Substitutions in a minibinder against a Bacillota protein tyrosine phosphatase

The target was a protein tyrosine phosphatase from Bacillota: MIKILFICHGNICRSVSAQYIMEDSAKKNGVELYVSSAATSREEIGNDIYSPAKRKLKEKGVPFSRHYARQATMSDYLSYDYLICMEENNVRNLNRMFNNDPDHKIYKLLSRDVSDPWYTNDFETAYNDIYEGCKAWLEKLS

The starting design was an 82-residue minibinder: QVPMPSQAEIEAMTVDELKATLREKRRQLQPQFQATLAEFKAEMEAAGDDDEEVFDREHDRLNDAIDERLAPIRAVYIRKSQ

Backbone model:
């Protein structure tokens, strides 16, 4: 069973949204995946999905549960098959954290960055970008 | 009490300063948010109320209050980032 870890800066907006979008998409397509999410930083540890991101997921009909933001660990690097980042800065931080990715597990969701909606206040664009990336990844992995 | 910059101070900031200020002000507001939320959860438990939706609505309401305080800074950040 393929294990995917979505990564963003805080694990309250983009990566947690990607987790639940991918879980929903995989279920609807009969694909068995183990999906989670984590942050590069420690800034939001313990916090739930950011409320505007939660409202966007509800609006799009994506199910989710109470979330506890967490920082990615070396144990995550060893156990997951894909660490999928939202932006280039996430990739740089993961490389610093995990000895420059010796197992070649670090990827970006899209060829472009997913802008951080916490700063932009644009949750529709972030959702659409994440959905596009999750769909492409699901097709590639199934 | 977490002090917020005046509109004049916000307008004088660069994009990088606005981004840093947004993160710093969120960090400063978190303890009050967490304390209020913890009190709400304790009140629910004392009343025998374990309804997750009620708790989630209060969590969202408090987050929205933080966002209201940050809105002047975020608005200028968005404008200068275009």
């Amino acid at each position: 069973m393929i294990k995917i870890l979505f990564i963003c800066h805080g694990n309250i907006c983009r990566s947690v949204s990607a987790q639940y979008i991918m879980e929903d998409s995989a279920k609807k397509n009969g694909v068995e995946l183990y999906v989670s999410s984590a942050a590069t930083s420690r800034e939001e540890i313990g916090n739930d999905i950011y409320s505007p991101a939660k409202r966007k997921l509800k609006e799009k009909g994506v199910p989710f549960s109470r979330h506890y933001a967490r920082q990615a660990t070396m144990s995550d690097y060893l156990s997951y098959d894909y660490l999928i980042c939202m932006e280039e800065n996430n990739v740089r931080n993961l490389n610093r954290m995990f000895n420059n990715d010796p197992d070649h597990k670090i990827y970006k969701l899209l060829s472009r960055d997913v802008s951080d909606p916490w700063y932009t206040n644009d949750f529709e664009t972030a959702y659409n970008d994440i959905y596009e990336g999750c769909k492409a990844w699901l097709e590639k992995l199934s | 009490q977490v002090p917020m910059p005046s509109q004049a101070e916000i307008e004088a900031m660069t994009v990088d300063e606005l981004k840093a200020t947004l993160r710093e002000k969120r960090r400063q507001l978190q303890p009050q948010f967490q304390a209020t939320l913890a009190e709400f959860k304790a009140e629910m438990e004392a009343a025998g109320d374990d309804d997750e939706e009620v708790f989630d609505r209060e969590h969202d309401r408090l987050n929205d209050a933080i966002d209201e305080r940050l809105a002047p800074i975020r608005a200028v950040y968005i404008r200068k980032s275009q």

The site on the target combined an aromatic patch (Tyr50, Trp118 and Tyr119), an acidic loop (Glu43, Glu44 and Asp48) and a set of basic side chains (Lys54, Arg55, Lys58 and Arg66). The binder faced it with helices 2 and 3. All structures and effects on binding here were computed, not measured, and reflect how a structure prediction model judged the interface. Each step made substitutions in the baseline, meaning the best binder up to that point.

The first step changed Arg74 to Ala and Tyr77 to Phe in helix 3, and predicted binding was greatly reduced. Arg74 had hydrogen bonded to the backbone of target Trp118, while Tyr77 lay against target Tyr119. The variant could not be placed reliably. Phe keeps the aromatic ring, so losing the arginine seems the likelier cause, though neither substitution was tested alone.

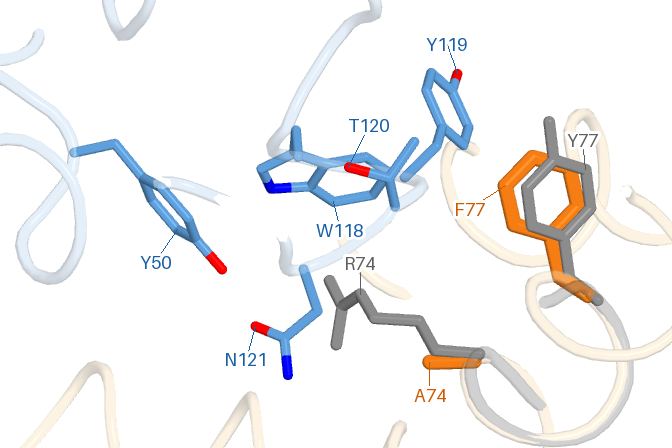
Arg74 to Ala and Tyr77 to Phe overlaid on the baseline pose near target Trp118 and Tyr119, with old side chains gray, new ones orange and target residues blue. Each close-up shows one of several predicted models, with close polar atoms joined by dashes; a bond that most other predictions lack is treated as absent in the text.

Next, Asp67 to Leu in helix 3 was strongly disfavored by the calculation. The aspartate had rested against target Tyr50 and hydrogen bonded to it, and with leucine no dependable binding mode emerged. Either the missing polar group or the added hydrophobic bulk could have been responsible.

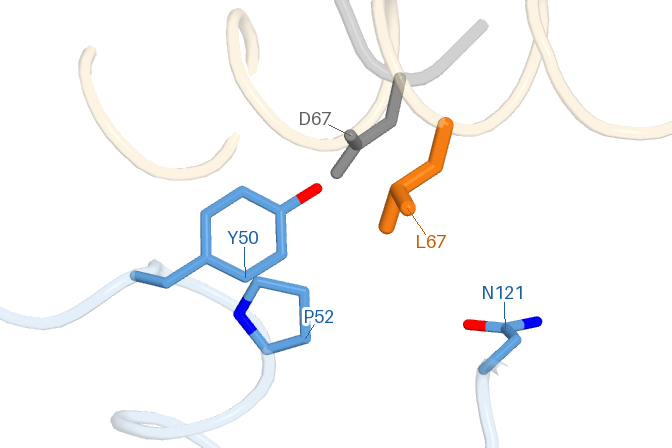
Asp67 to Leu beside target Tyr50, Pro52 and Asn121.

With Lys19 to Thr, Leu22 to Tyr and Ile78 to Ala together, predicted affinity fell steeply. In helix 2, Lys19 had lain against target Tyr119 and Leu22 against Trp118 and Tyr119, while Ile78 in helix 3 covered target Thr120. The new complex was too uncertain to interpret. Shortening two side chains while enlarging another may have spoiled the fit over this patch.

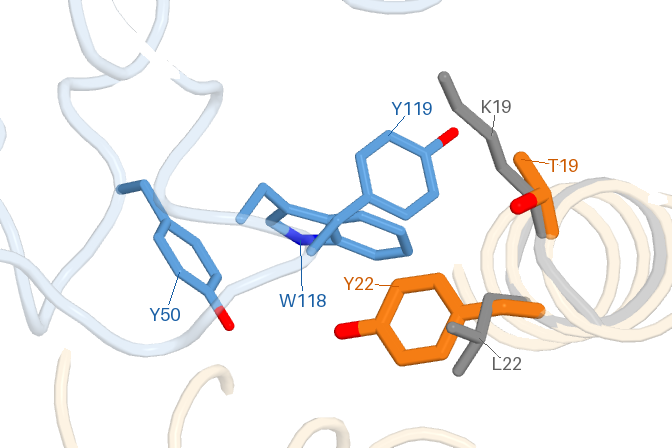
Leu22 to Tyr and Lys19 to Thr overlaid on the baseline pose near target Tyr50, Trp118 and Tyr119.

Leu22 to Met alone left predicted binding essentially unchanged. Methionine covered target Trp118 and Tyr119 as leucine had, and binder Arg26 gained packing against target Glu44. A flexible hydrophobic side chain of similar size apparently did the same job, and the baseline kept leucine.

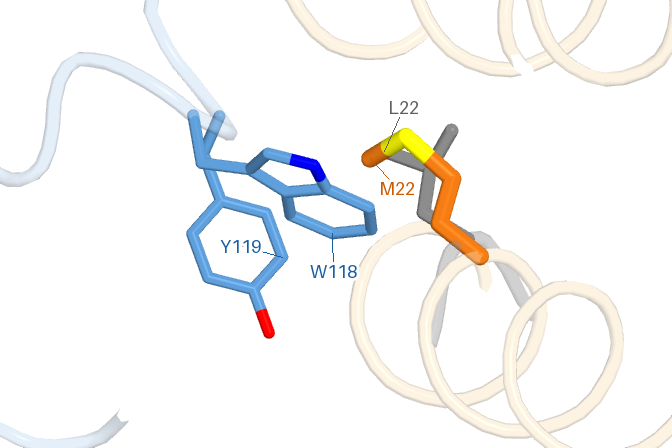
Leu22 to Met with target Trp118 and Tyr119.

Asn63 to Gln, in helix 3, was neither favored nor disfavored by the calculation. Asparagine had sat against target Tyr50, whereas the longer amide only grazed Tyr50 and Asn47. Binder Asp60 also came near the like-charged target Asp48. The substitution was not kept.

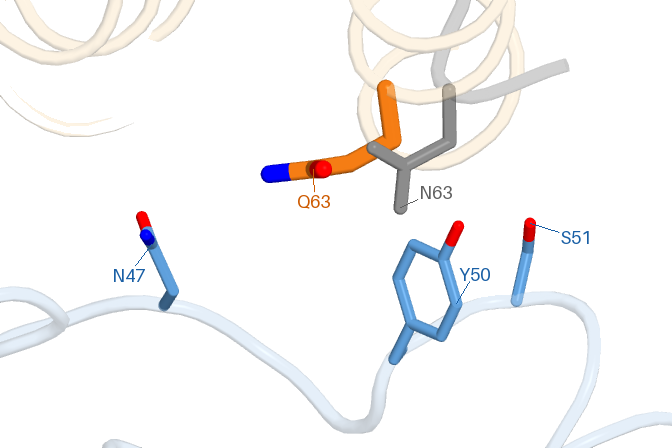
Asn63 to Gln near target Asn47, Tyr50 and Ser51.

Pairing Arg74 to Ala with Ile78 to Val sharply reduced predicted binding. The original residues had engaged the target's Trp118 backbone and Thr120, respectively, and the variant found no convincing position. Both steps containing Ala74 had now fared badly, which suggests that the arginine's long reach to that backbone mattered, although each also carried another change.

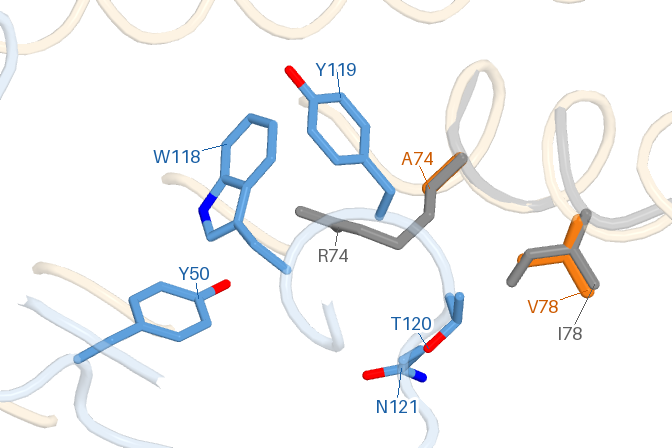
Ile78 to Val and Arg74 to Ala overlaid on the baseline pose near target Trp118, Thr120 and Asn121.

Asp67 to Trp was predicted to impair binding severely. The aspartate's contact with target Tyr50 gave way to an interface that could not be modelled with confidence. An indole can in principle stack on tyrosine, but this result and the leucine one suggest that the position was unsuited to large hydrophobic groups.

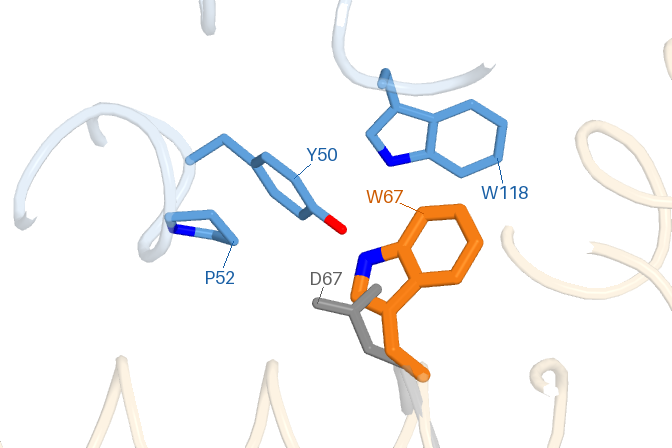
Asp67 to Trp overlaid on the baseline pose near target Tyr50, Pro52 and Trp118.

The next step combined Arg23 to Glu, Arg26 to Gln and Asp56 to Arg, and predicted affinity fell a long way. From helix 2, Arg23 had formed a salt bridge with target Glu43 and a hydrogen bond with His9, while Arg26 paired with target Glu44 and leaned on Trp118. Asp56, in helix 3, had been close to target Asp48. The variant's placement was unreliable, but stripping positive charge from opposite the acidic loop plausibly outweighed any relief of repulsion at position 56.

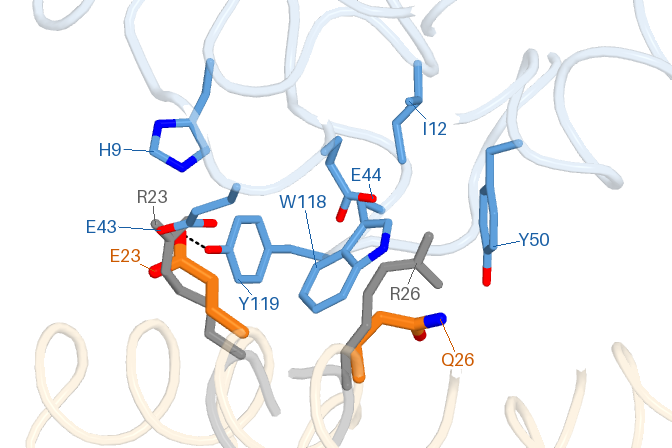
Arg23 to Glu and Arg26 to Gln with target His9, Glu43, Glu44 and Trp118.

Gln30 to Leu, in helix 2, greatly improved predicted binding and became the new baseline. Glutamine had only brushed target Glu44 and Asn47, and leucine touched these and Glu43 just as lightly, so the local contacts do not explain the gain. Along helix 3, Asp56 took over from Asp60 in a salt bridge with target Lys54, while His59 gained a hydrogen bond to target Ser51 and Asn63 settled against that serine. Leucine may therefore have acted by adjusting how the binder sat.

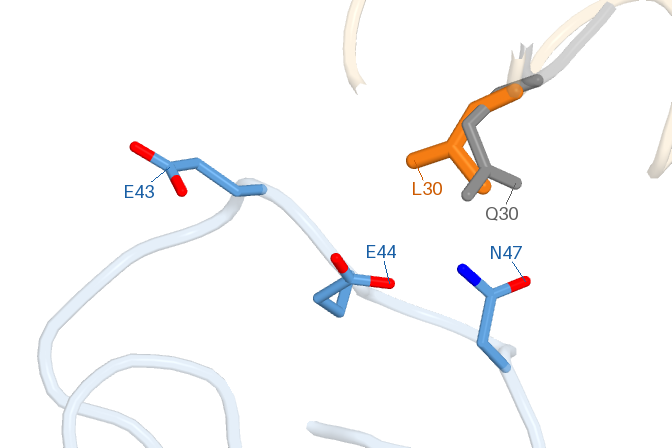
Gln30 to Leu near target Glu43, Glu44 and Asn47.

On that baseline, predicted binding was about unchanged by Phe55 to Tyr and Asp56 to Gln, both in helix 3. Either ring lay against target Arg66. Gln56 replaced the salt bridge to target Lys54 with a hydrogen bond and packing, and removed the like charge near Asp48. Binder His59 and Asp60 also engaged the lysine. These exchanges seem to have balanced out, and neither substitution was retained.

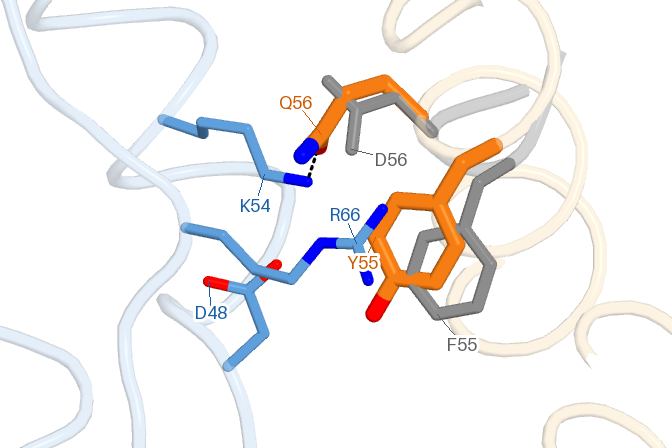
Asp56 to Gln and Phe55 to Tyr with target Asp48, Lys54 and Arg66.

Glu52 to Asp with Asn63 to Asp, again in helix 3, left predicted affinity roughly level. The shorter acid at 52 preserved a salt bridge with target Arg66. Asp63 still lay against target Tyr50 and Ser51 and added hydrogen bonds to the serine's side chain and backbone. The cost of taking a carboxylate out of water may have offset those bonds, and the baseline stood.

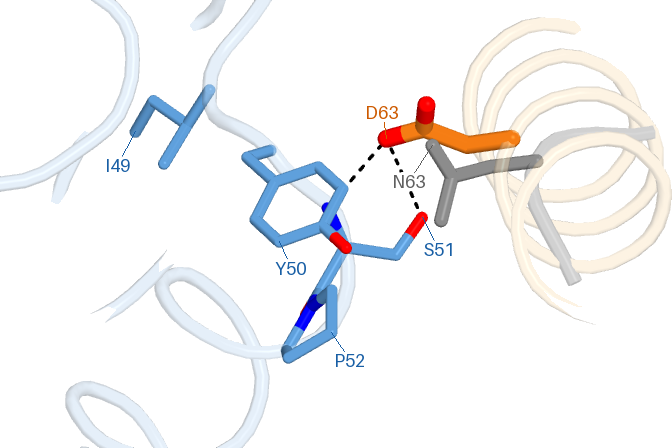
Asn63 to Asp beside target Tyr50, Ser51 and Pro52.

Thr36 to Asp, Glu52 to Asp and Asn63 to Glu were together favored by the calculation, and all three were carried forward. Position 36, in helix 2, had no lasting target contact before or after, and Asp52 kept the bridge to target Arg66. Glu63 made the same kinds of contact with target Tyr50 and Ser51 that Asp63 had. Comparison with the previous step points to glutamate's longer reach or an indirect effect of Asp36, but the contacts cannot separate them.

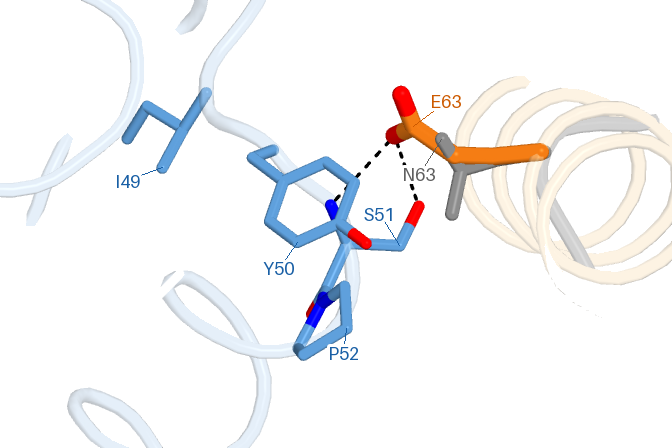
Asn63 to Glu beside target Tyr50, Ser51 and Pro52.

With Lys41 to Ala and Asp67 to Gly, predicted affinity rose, and both joined the baseline. Alanine removed a positive charge in helix 2 that had been near target Arg66, plausibly easing repulsion. Glycine gave up the contact with target Tyr50. Nearby, binder Asp60 regained its bridge to target Lys54, and Asp64 bonded to target Ser51 as His59 and Asp60 let go of it and Glu63 lost its bond to that serine's backbone. Neither substitution can be credited alone. Still, the Asp67 hydrogen bond was dispensable here, so bulk is the likelier explanation for the earlier leucine and tryptophan results.

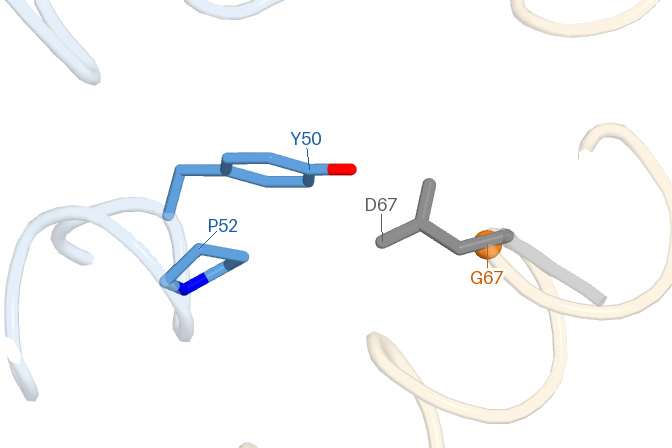
Asp67 to Gly near target Tyr50 and Pro52.

Arg23 to Asn plus Ile78 to Tyr reduced predicted binding by a wide margin. Asn23 lay against target Tyr119 and hydrogen bonded to it, but the salt bridge to Glu43 was gone. Tyr78 still covered target Thr120, while binder Arg74 lost its packing against target Asn121. The missing charge pair is a reasonable suspect, though the larger ring at 78 may have contributed.

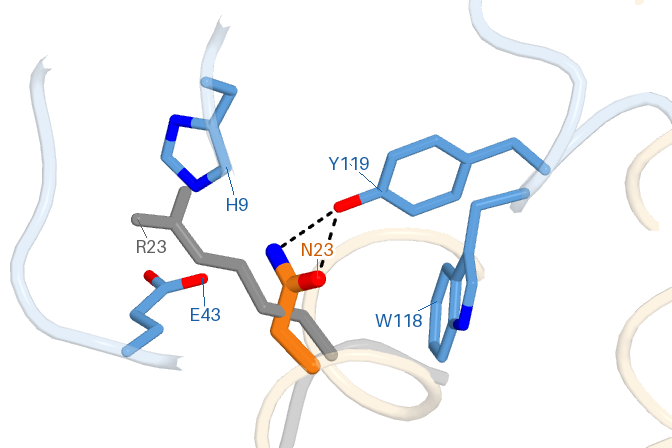
Arg23 to Asn with target His9, Glu43, Trp118 and Tyr119.

The combination of Leu22 to Met, Arg23 to Val and Asp64 to Ala was heavily disfavored by the calculation. Met22 maintained the aromatic contacts, as when it was tolerated alone. Val23 touched target Tyr119 instead of pairing with Glu43, and Ala64, in helix 3, lost the hydrogen bond to target Ser51 and the bridge to Arg55. Binder Asp60 also parted from target Lys54. A new bridge from binder Glu53 to target Lys58 apparently could not make up for these losses.

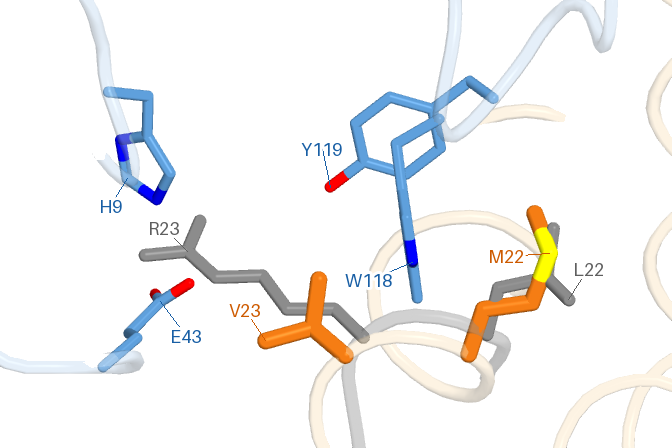
Arg23 to Val and Leu22 to Met near target Glu43, Trp118 and Tyr119.

After Asp60 to Ser, in helix 3, predicted binding was practically unchanged, and the baseline kept aspartate. Serine hydrogen bonded to target Arg55 in place of the packing against Ser51 and the salt bridge to Lys54. Binder Asp64 also lost its bond to target Ser51. The Asp60 bridge thus looked expendable, perhaps because binder Asp56 paired with the same lysine.

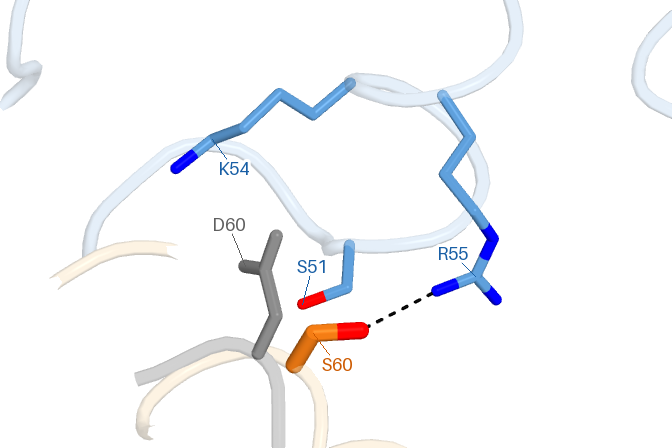
Asp60 to Ser with target Ser51, Lys54 and Arg55.

Lys19 to Glu, Asp60 to Asn and Asp64 to Glu were jointly predicted to impair binding greatly. Glu19 still rested on target Tyr119, and Asn60 traded the bridge to target Lys54 for a hydrogen bond to Arg55, much as serine had. Glu64 kept its charge yet no longer held target Ser51 or Arg55. This hints that side chain length mattered at 64, though the charge reversal at 19 cannot be excluded.

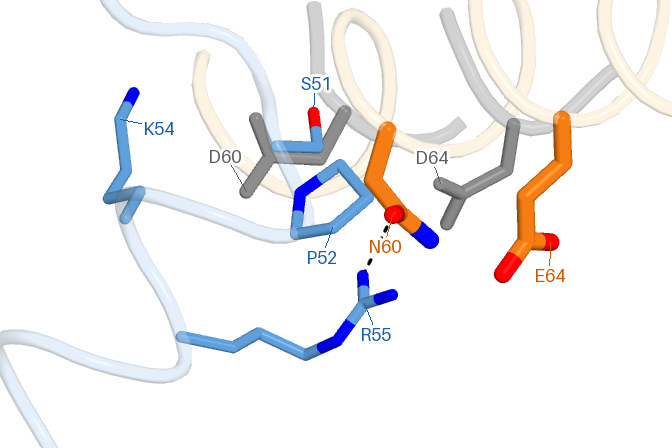
Asp60 to Asn and Asp64 to Glu near target Ser51, Lys54 and Arg55.

The best design overall carried Gln30 to Leu, Thr36 to Asp, Lys41 to Ala, Glu52 to Asp, Asn63 to Glu and Asp67 to Gly. Its interface was modelled with confidence, and its predicted binding was far better than that of the start.

Its sequence was: QVPMPSQAEIEAMTVDELKATLREKRRQLLPQFQADLAEFAAEMEAAGDDDDEVFDREHDRLEDAIGERLAPIRAVYIRKSQ

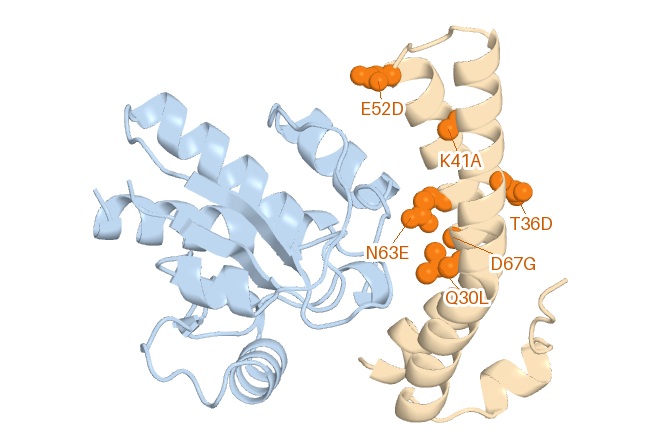
The final complex, with the target pale blue, the binder pale orange and side chains that differ from the start as orange spheres.

For this target, the predictions favored a binder that covered the aromatic patch and matched the charged regions around it. Binder Lys19, Leu22, Leu70, Tyr77 and Ile78 supplied packing over target Trp118, Tyr119 and Thr120, with a medium hydrophobic residue suiting position 22 and Arg74 reaching the Trp118 backbone. Arginines at 23 and 26 complemented target Glu43 and Glu44. On helix 3, a short acid at 64 met target Ser51 and Arg55, glutamate at 63 lay against target Tyr50, and positions 56 and 60 each accepted a neutral polar residue.

Leucine at 30 gave the only predicted gain traceable to a single substitution, while alanine at 41 and glycine at 67 were favored as a pair. The calculations argued against bulky hydrophobic residues at 67, and against variants lacking Arg23, Arg74 or Asp64, although those three were only ever replaced alongside other changes.